The target is thioredoxin from Neoptera.

Target sequence: MKKFVRNITSSSNLHKLITIKNNDEFLSKVMNSENPVIVNFHAEWCEPCHILTPKMKELVEHKDNIDLAIVDVENHAELVHTFEVKAVPAVIAVKNGLVVDKFIGLVDTSMIENLINKLDKKI

Starting minibinder sequence: MKEKFAKEFKKAARKHRKYKKEGNKEEAVKAMLEMIRLLVRNMFDDFTPEEKEAYIREYNRALR

A model of the two together, with the target as the first chain:
């Protein structure tokens, strides 16, 4: 947990980790976000997801300018259809309302690290 | 493939404007997701950069 002296709440911190509840929240927090957003499509039955999702949280936690959104594929059929997520784990990156990267199935931590570095570049 | 994409994208954009104007949030969101799906599908392989930018501008106006 980052140290925010006199923190308000973790749900309101500058770097958002968001579990997507519905399509409206996805549009507002991901597609309309001012920050690049990494979106992790996962499921409880997905064994690789149990390693990847916590690692993604760790990698993004220290990046103030990148948000992480978690989508449970069992609860979000329309998002799964929209992004053609045919396997989990899946990761997409959204920047300025557009998908800039997409990884379906075979996703490992080095791919995520490279994606984060790509999104973090300001120059 | 460009003609089909253009027809489907225009249809989704019209639906989004209609449902947003009517206050039908659920259907407006579905129309927005359809525009996103069309952009994600790599149908742009045959498009010039200028054509891609035109669709992206229309999508961004709808998203905002």
């Amino acid at each position: 947990m980052k140290k925010f002296v006199r923190n308000i709440t973790s749900s309101s911190n500058l770097h958002k980790l968001i579990t997507i509840k519905n399509n409206d929240e996805f549009l507002s927090k991901v597609m309309n976000s001012e920050n690049p957003v990494i979106v992790n499509f996962h499921a409880e039955w997905c064994e690789p997801c149990h390693i990847l999702t916590p690692k993604m949280k760790e990698l993004v936690e220290h990046k103030d300018n990148i948000d992480l959104a978690i989508v449970d594929v069992e609860n979000h059929a329309e998002l799964v259809h929209t992004f053609e997520v045919k396997a989990v784990p899946a990761v997409i990156a959204v920047k300025n309302g557009l998908v800039v990267d997409k990884f379906i199935g075979l996703v490992d931590t080095s791919m995520i690290e490279n994606l984060i570095n790509k999104l973090d570049k300001k120059i | 493939m460009k003609e089909k994409f253009a027809k489907e994208f225009k249809k989704a954009a019209r639906k989004h404007r209609k449902y947003k104007k009517e206050g039908n949030k659920e259907e407006a969101v579905k129309a927005m997701l359809e525009m996103i799906r069309l952009l994600v599908r790599n149908m742009f392989d045959d498009f010039t950069p200028e054509e891609k930018e035109a669709y992206i501008r229309e999508y961004n106006r709808a998203l905002r």

All structures and binding changes described here are computed predictions, not laboratory measurements.

## Step 1: Arg41Lys/Lys52Arg

The template, meaning the best design so far, is initially the starting binder. What does Arg41Lys/Lys52Arg do to its affinity?

Prediction: It lowers it. The binder's Arg41, in a loop, forms a salt bridge with target Glu84, which lysine only grazes. Position 52, in helix 4, has no lasting target contact either way. Elsewhere, binder Tyr59 loses contact with target Leu98, and binder Leu63 loses its backbone hydrogen bond to target Asn32.

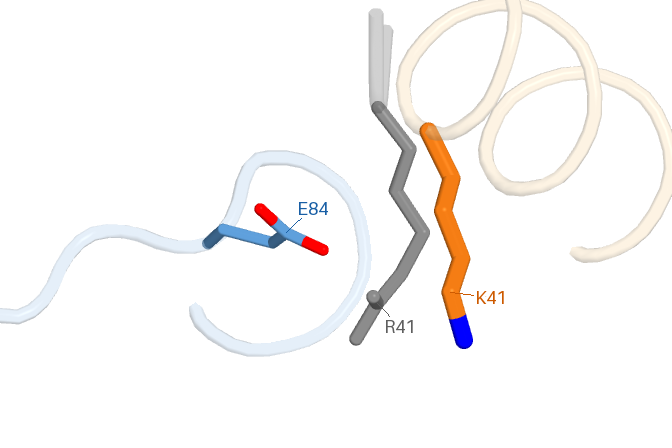
Arg41Lys beside target Glu84, with the old side chain in gray, the new one in orange and the target residue in blue. The close-ups each come from a single predicted structure, whose polar contacts are dashed; a bond that most other predictions lack is treated as absent in the text.

## Step 2: Leu33Gln

Does Leu33Gln compromise binding?

Prediction: Yes, severely. Leu33, in the binder's helix 2, rests against target Asn23 and Leu79. With glutamine there, the binder cannot be reliably placed on the target. A likely reason is that a polar amide is costly to bury against a hydrophobic neighbor such as Leu79.

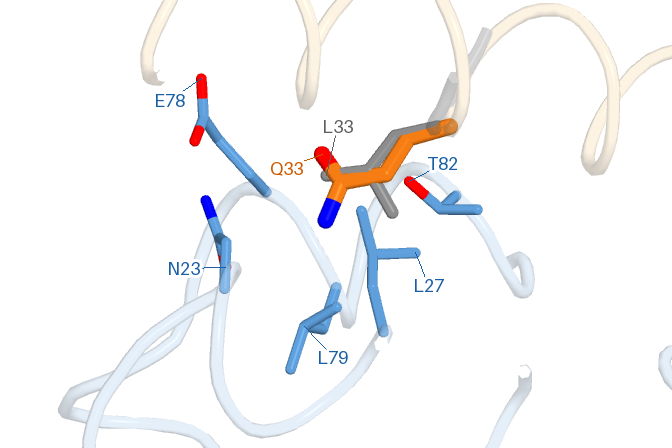
Leu33Gln laid onto the template's pose, near target Asn23, Leu27, Glu78, Leu79 and Thr82.

## Step 3: Val40Leu/Arg64Gln

Claim: the Val40Leu/Arg64Gln variant and the template bind about equally. True or false?

Prediction: False; the variant binds worse. In helix 2, the binder's Leu40 keeps valine's contact with target Phe83 and also reaches target Val99. At the binder's tail, Gln64 gives up arginine's faint contact with target Asn32. These contacts do not readily explain the decline, and neither substitution can be singled out.

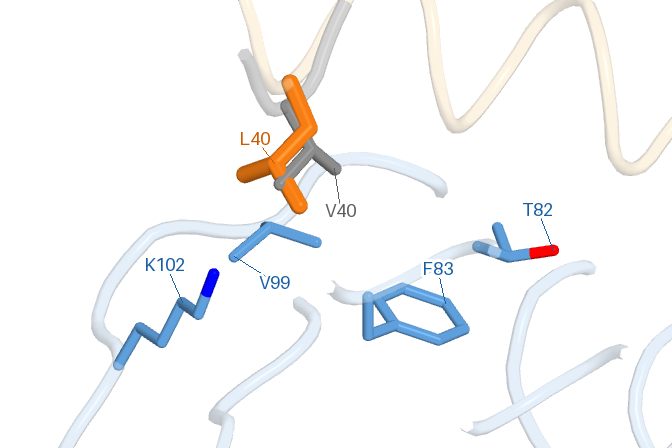
Val40Leu with target Thr82, Phe83, Val99 and Lys102.

## Step 4: Lys30Leu/Leu63Ile

What is the net effect on binding when the template receives Lys30Leu/Leu63Ile?

Prediction: A large net loss. In the template, Lys30 of helix 2 lies against target Glu78, and Leu63 of helix 4 against target Met31 and Asn32. The variant has no dependable bound structure. Removing a positive charge near glutamate could hurt, as could moving a side chain's branch closer to the helix backbone.

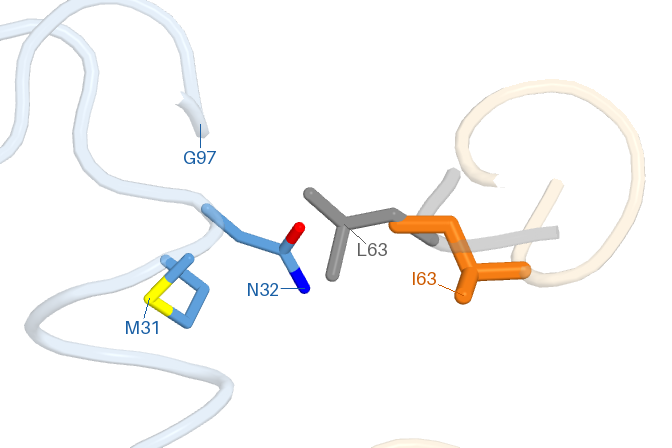
Leu63Ile with target Met31, Asn32 and Gly97.

## Step 5: Lys30Glu/Val40Lys

If the Lys30Glu/Val40Lys variant were made, would it lose grip on the target?

Prediction: Yes, its grip would loosen greatly. Its placement is uncertain, so the old contacts are the only guide. Binder position 30 would bring a negative charge beside target Glu78, and position 40 a charged side chain to the hydrophobic contact with target Phe83. Either mismatch might be enough.

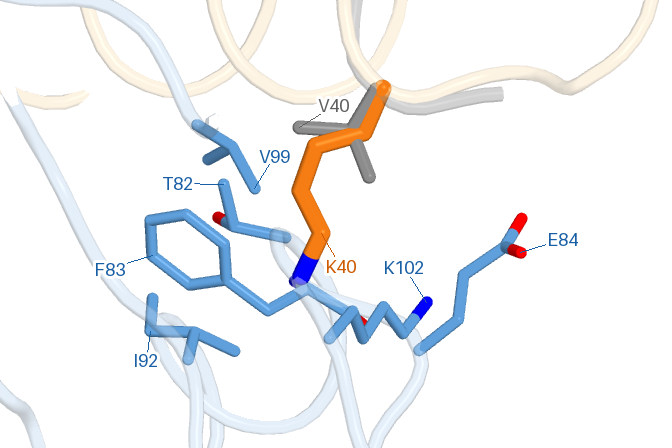
Val40Lys laid onto the template's pose, near target residues including Phe83, Glu84, Val99 and Lys102.

## Step 6: Leu63Met

Is the design a worse binder than the template after Leu63Met?

Prediction: Yes, it binds far worse. The binder's Leu63 nestles against target Met31 and Asn32, with its backbone hydrogen-bonded to Asn32. This substitution alone leaves no convincing bound arrangement. Methionine is also hydrophobic, but longer and more flexible, which suggests that leucine's shape matters here.

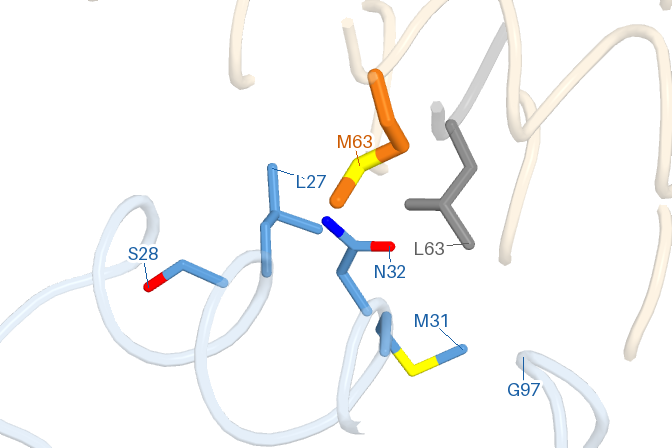
Leu63Met with target Leu27, Ser28, Met31, Asn32 and Gly97.

## Step 7: Leu33Met/Leu63Phe

What does Leu33Met/Leu63Phe do to affinity for the target?

Prediction: It lowers it sharply. The binder loses one leucine beside target Asn23 and Leu79 and another beside target Met31 and Asn32, and the new contacts cannot be trusted. Both replacements are nonpolar, so poor fit is a plausible cause, though the share of each is unknown.

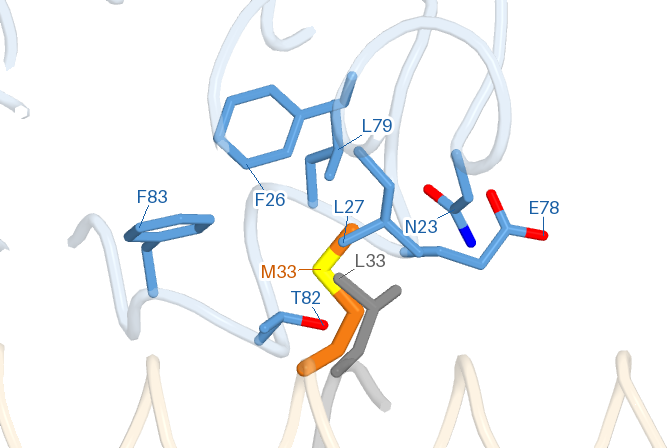
Leu33Met among target residues including Asn23, Phe26, Leu79 and Phe83.

## Step 8: Phe47Met/Arg64Gln

Does Phe47Met/Arg64Gln compromise binding?

Prediction: Yes, binding is badly compromised. The binder's Phe47 sits in a loop with no persistent target contact, and its Arg64 only brushes target Asn32, so the contacts do not explain why the variant cannot be placed with confidence. Phe47 might support the binder's own fold, but that is conjecture.

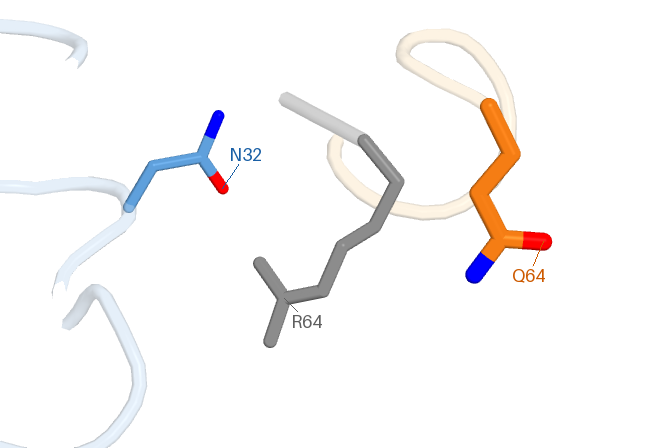
Arg64Gln laid onto the template's pose, beside target Asn32.

## Step 9: Val29Thr/Leu63Val

Claim: the Val29Thr/Leu63Val variant binds about as well as the template. True or false?

Prediction: False; it binds far worse. Threonine adds a hydroxyl where the binder's Val29, in helix 2, meets target Asn23 and Leu27, while Val63 shortens the side chain facing target Met31 and Asn32. No reliable complex emerges. This fits a preference for leucine at position 63, although Thr29 may contribute.

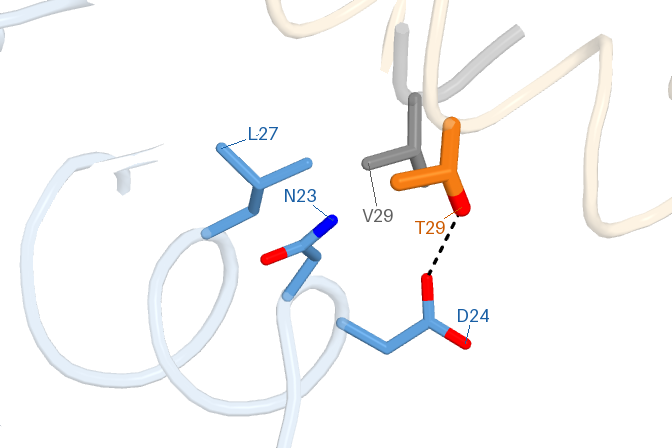
Val29Thr with target Asn23, Asp24 and Leu27.

## Step 10: Arg41Lys

What is the net effect on binding of Arg41Lys alone?

Prediction: Essentially none. The binder's salt bridge to target Glu84 again fades to a glancing contact, so it appears dispensable. The loss in step 1 therefore probably involves Lys52Arg, alone or in combination. The starting design remains the template.

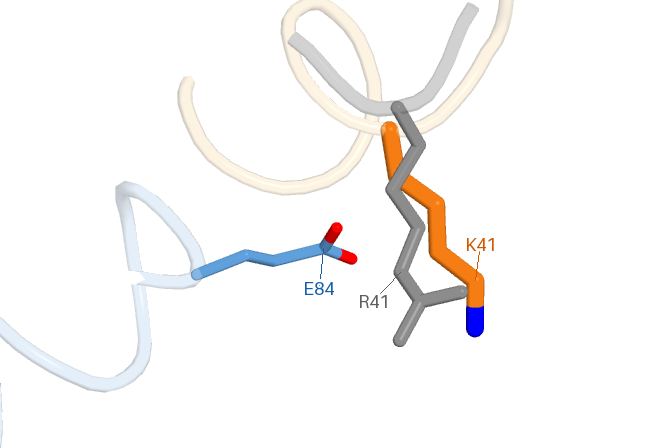
Arg41Lys with target Glu84.

## Step 11: Asn60Leu

If the Asn60Leu variant were made, would its grip on the target loosen?

Prediction: No, it would tighten greatly. In the binder's helix 4, Asn60 only skims target Asn96, whereas Leu60 settles against target Gly97. Glycine leaves its backbone accessible, and leucine probably covers this stretch of loop without the cost of burying a polar side chain. This variant becomes the template.

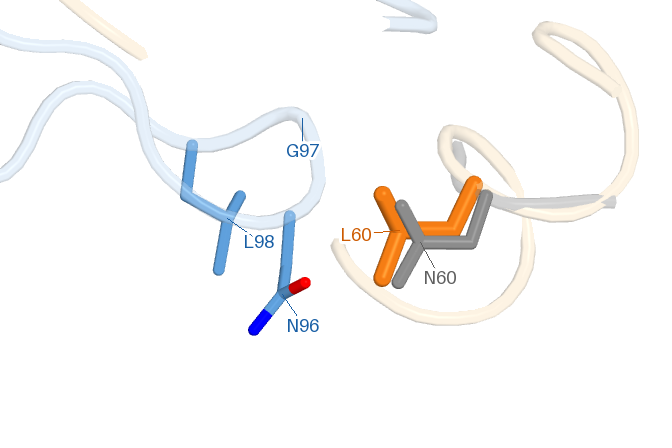
Asn60Leu with target Asn96, Gly97 and Leu98.

## Step 12: Ile56Met

Is the new template a worse binder after Ile56Met?

Prediction: Yes, it binds worse. Both side chains reach from the binder's helix 4 to target Leu98, so no lost partner accounts for the difference. The stiffer, branched isoleucine may fit more snugly or give up less freedom on binding. Ile56 stays.

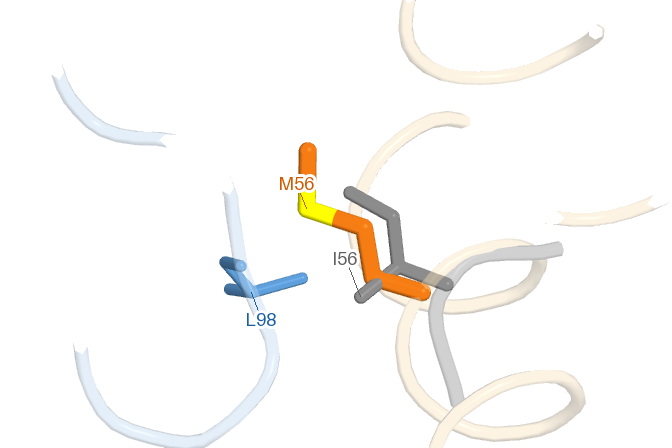
Ile56Met with target Leu98.

## Step 13: Val40Leu/Phe47Leu

What does Val40Leu/Phe47Leu do to affinity for the target?

Prediction: It raises it. The binder's Leu40 touches target Val99 as well as Phe83, while position 47 still makes no regular target contact and binder Arg41 slips from its close contact with target Glu84. Wider hydrophobic coverage may help, but Val40Leu is also part of the unfavorable pair in step 3, on an earlier template. The credit goes to the two substitutions together, and both enter the template.

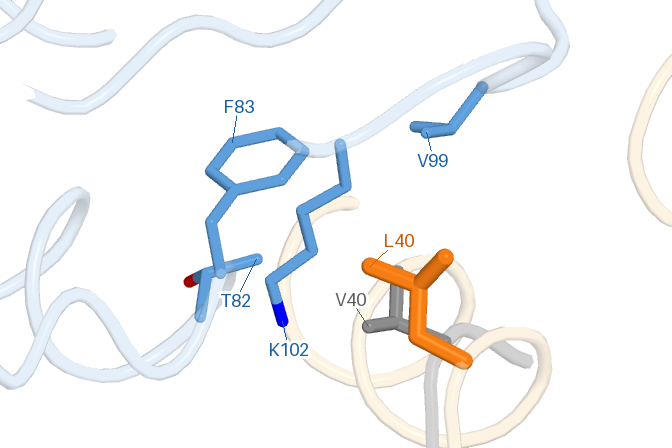
Val40Leu near target Thr82, Phe83, Val99 and Lys102.

## Step 14: Lys25Arg

Does Lys25Arg compromise binding?

Prediction: No, binding stays about the same. Lys25, in the binder's helix 2, has no stable partner on the target, whereas arginine forms a salt bridge with target Asp24. The attraction may be offset by the cost of drawing both charges away from water. The substitution is not carried forward.

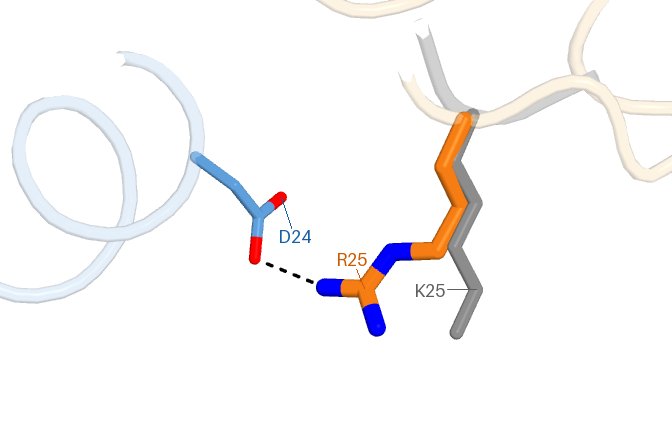
Lys25Arg with target Asp24.

## Step 15: Val29His

Claim: the Val29His variant and the template bind about equally. True or false?

Prediction: True, about equally. In the current template, Val29 lies against target Asn23, Asp24 and Leu27. Histidine keeps the latter two and adds a hydrogen bond to Asp24, but loses Asn23. The gain and loss plausibly cancel, and the template keeps valine.

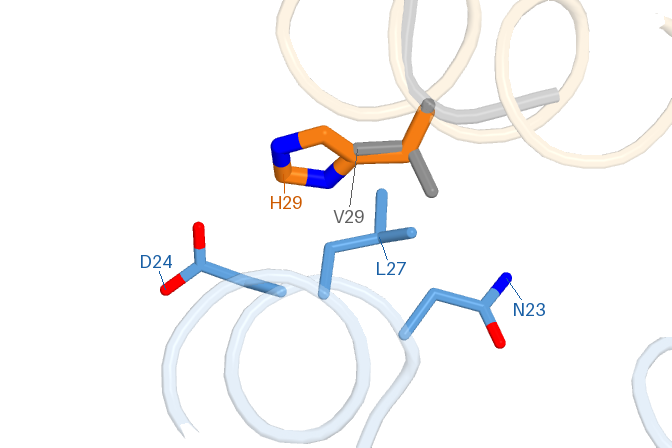
Val29His with target Asn23, Asp24 and Leu27.

## Step 16: Lys21Arg

What is the net effect on binding when the template is altered by Lys21Arg?

Prediction: No appreciable effect. Position 21 is in the binder's helix 1, where neither side chain engages the target. Exchanging one positive residue for another away from the interface would be expected to matter little. The template is unchanged.

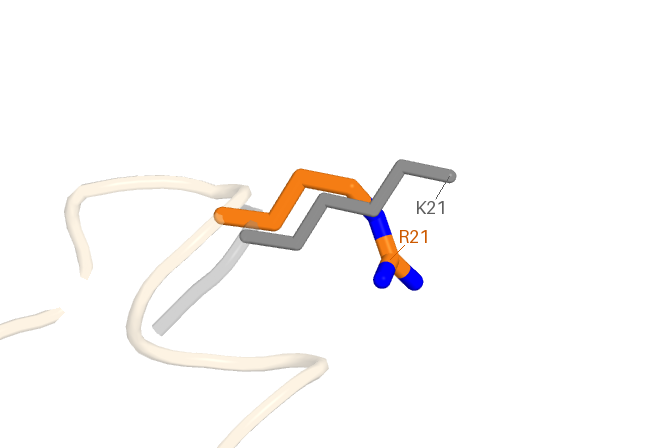
Lys21Arg, with no target residue near enough to be drawn.

## Step 17: Arg41Lys/Arg64Gln

If the Arg41Lys/Arg64Gln variant were made, would it lose grip on the target?

Prediction: No, its grip would stay about the same. The binder's Lys41 forms a salt bridge with target Glu84, which Arg41 only grazes in this template. Binder position 64 brushes target Asn32 before and after. Again an added salt bridge comes without a clear benefit, and neither substitution is kept.

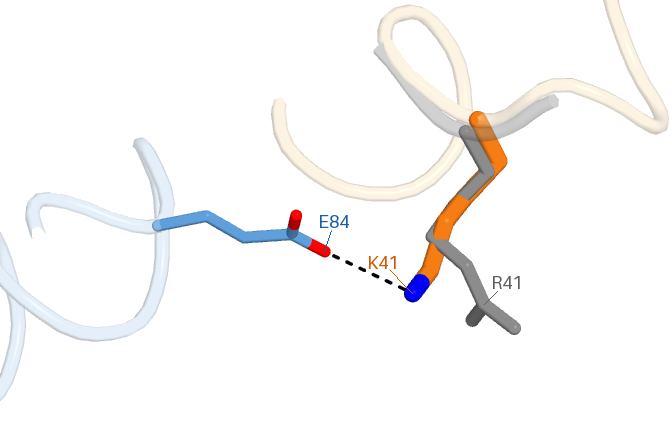
Arg41Lys next to target Glu84.

## What this target wants from a binder

The best design overall is the template from step 13, carrying Val40Leu/Phe47Leu/Asn60Leu. It is predicted to bind far better than the starting design, and its interface is modelled with confidence.

Final sequence: MKEKFAKEFKKAARKHRKYKKEGNKEEAVKAMLEMIRLLLRNMFDDLTPEEKEAYIREYLRALR

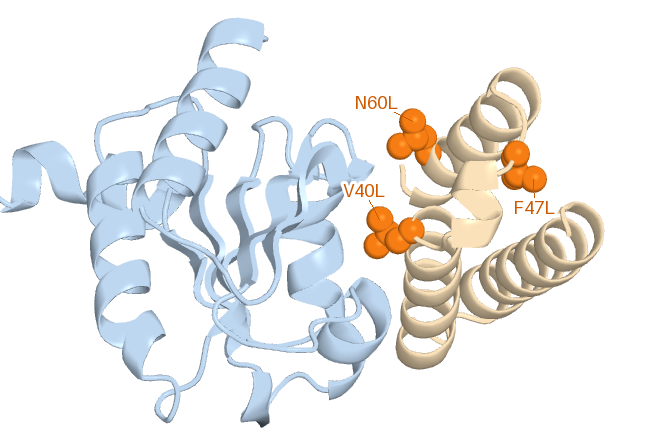
The whole final complex, with the target in pale blue, the binder in pale orange and the side chains that differ from the start as orange spheres.

The predictions favor a largely hydrophobic face built from two binder helices. On helix 2, Val29 and Met32 cover target Leu27, Leu33 meets target Asn23, Leu79 and Thr82, and Ile36 meets target Met31, Thr82 and Phe83. Binder Leu40 spans target Phe83 and Val99, and is favored when paired with Leu47 in the binder's loop. The binder's long, positive Lys30 and Arg37 lie against the target too, the first at Glu78 and the second at His81 and Thr82. Binder positions 32, 36 and 37 are never varied, so their roles rest on modelled contacts alone.

On helix 4, the predictions favor isoleucine at 56 against target Leu98, leucine at 60 against target Gly97, and leucine at 63 against target Met31 and Asn32. Asn60Leu is the only single substitution that improves predicted binding. The binder's Tyr59, also never varied, lies against target Gly97 and Leu98 and hydrogen-bonds to the Gly97 backbone.

The predictions disfavor polar glutamine at binder position 33, methionine at 56 or 63, and the pairing of Glu30 with Lys40. Every variant that replaces Leu63 is predicted to bind far worse, even though all the replacements are hydrophobic. Position 29 tolerates histidine, and salt bridges to target Asp24 or Glu84 bring no evident predicted gain. On this surface, the predictions favor well-fitted nonpolar side chains over extra charge pairs.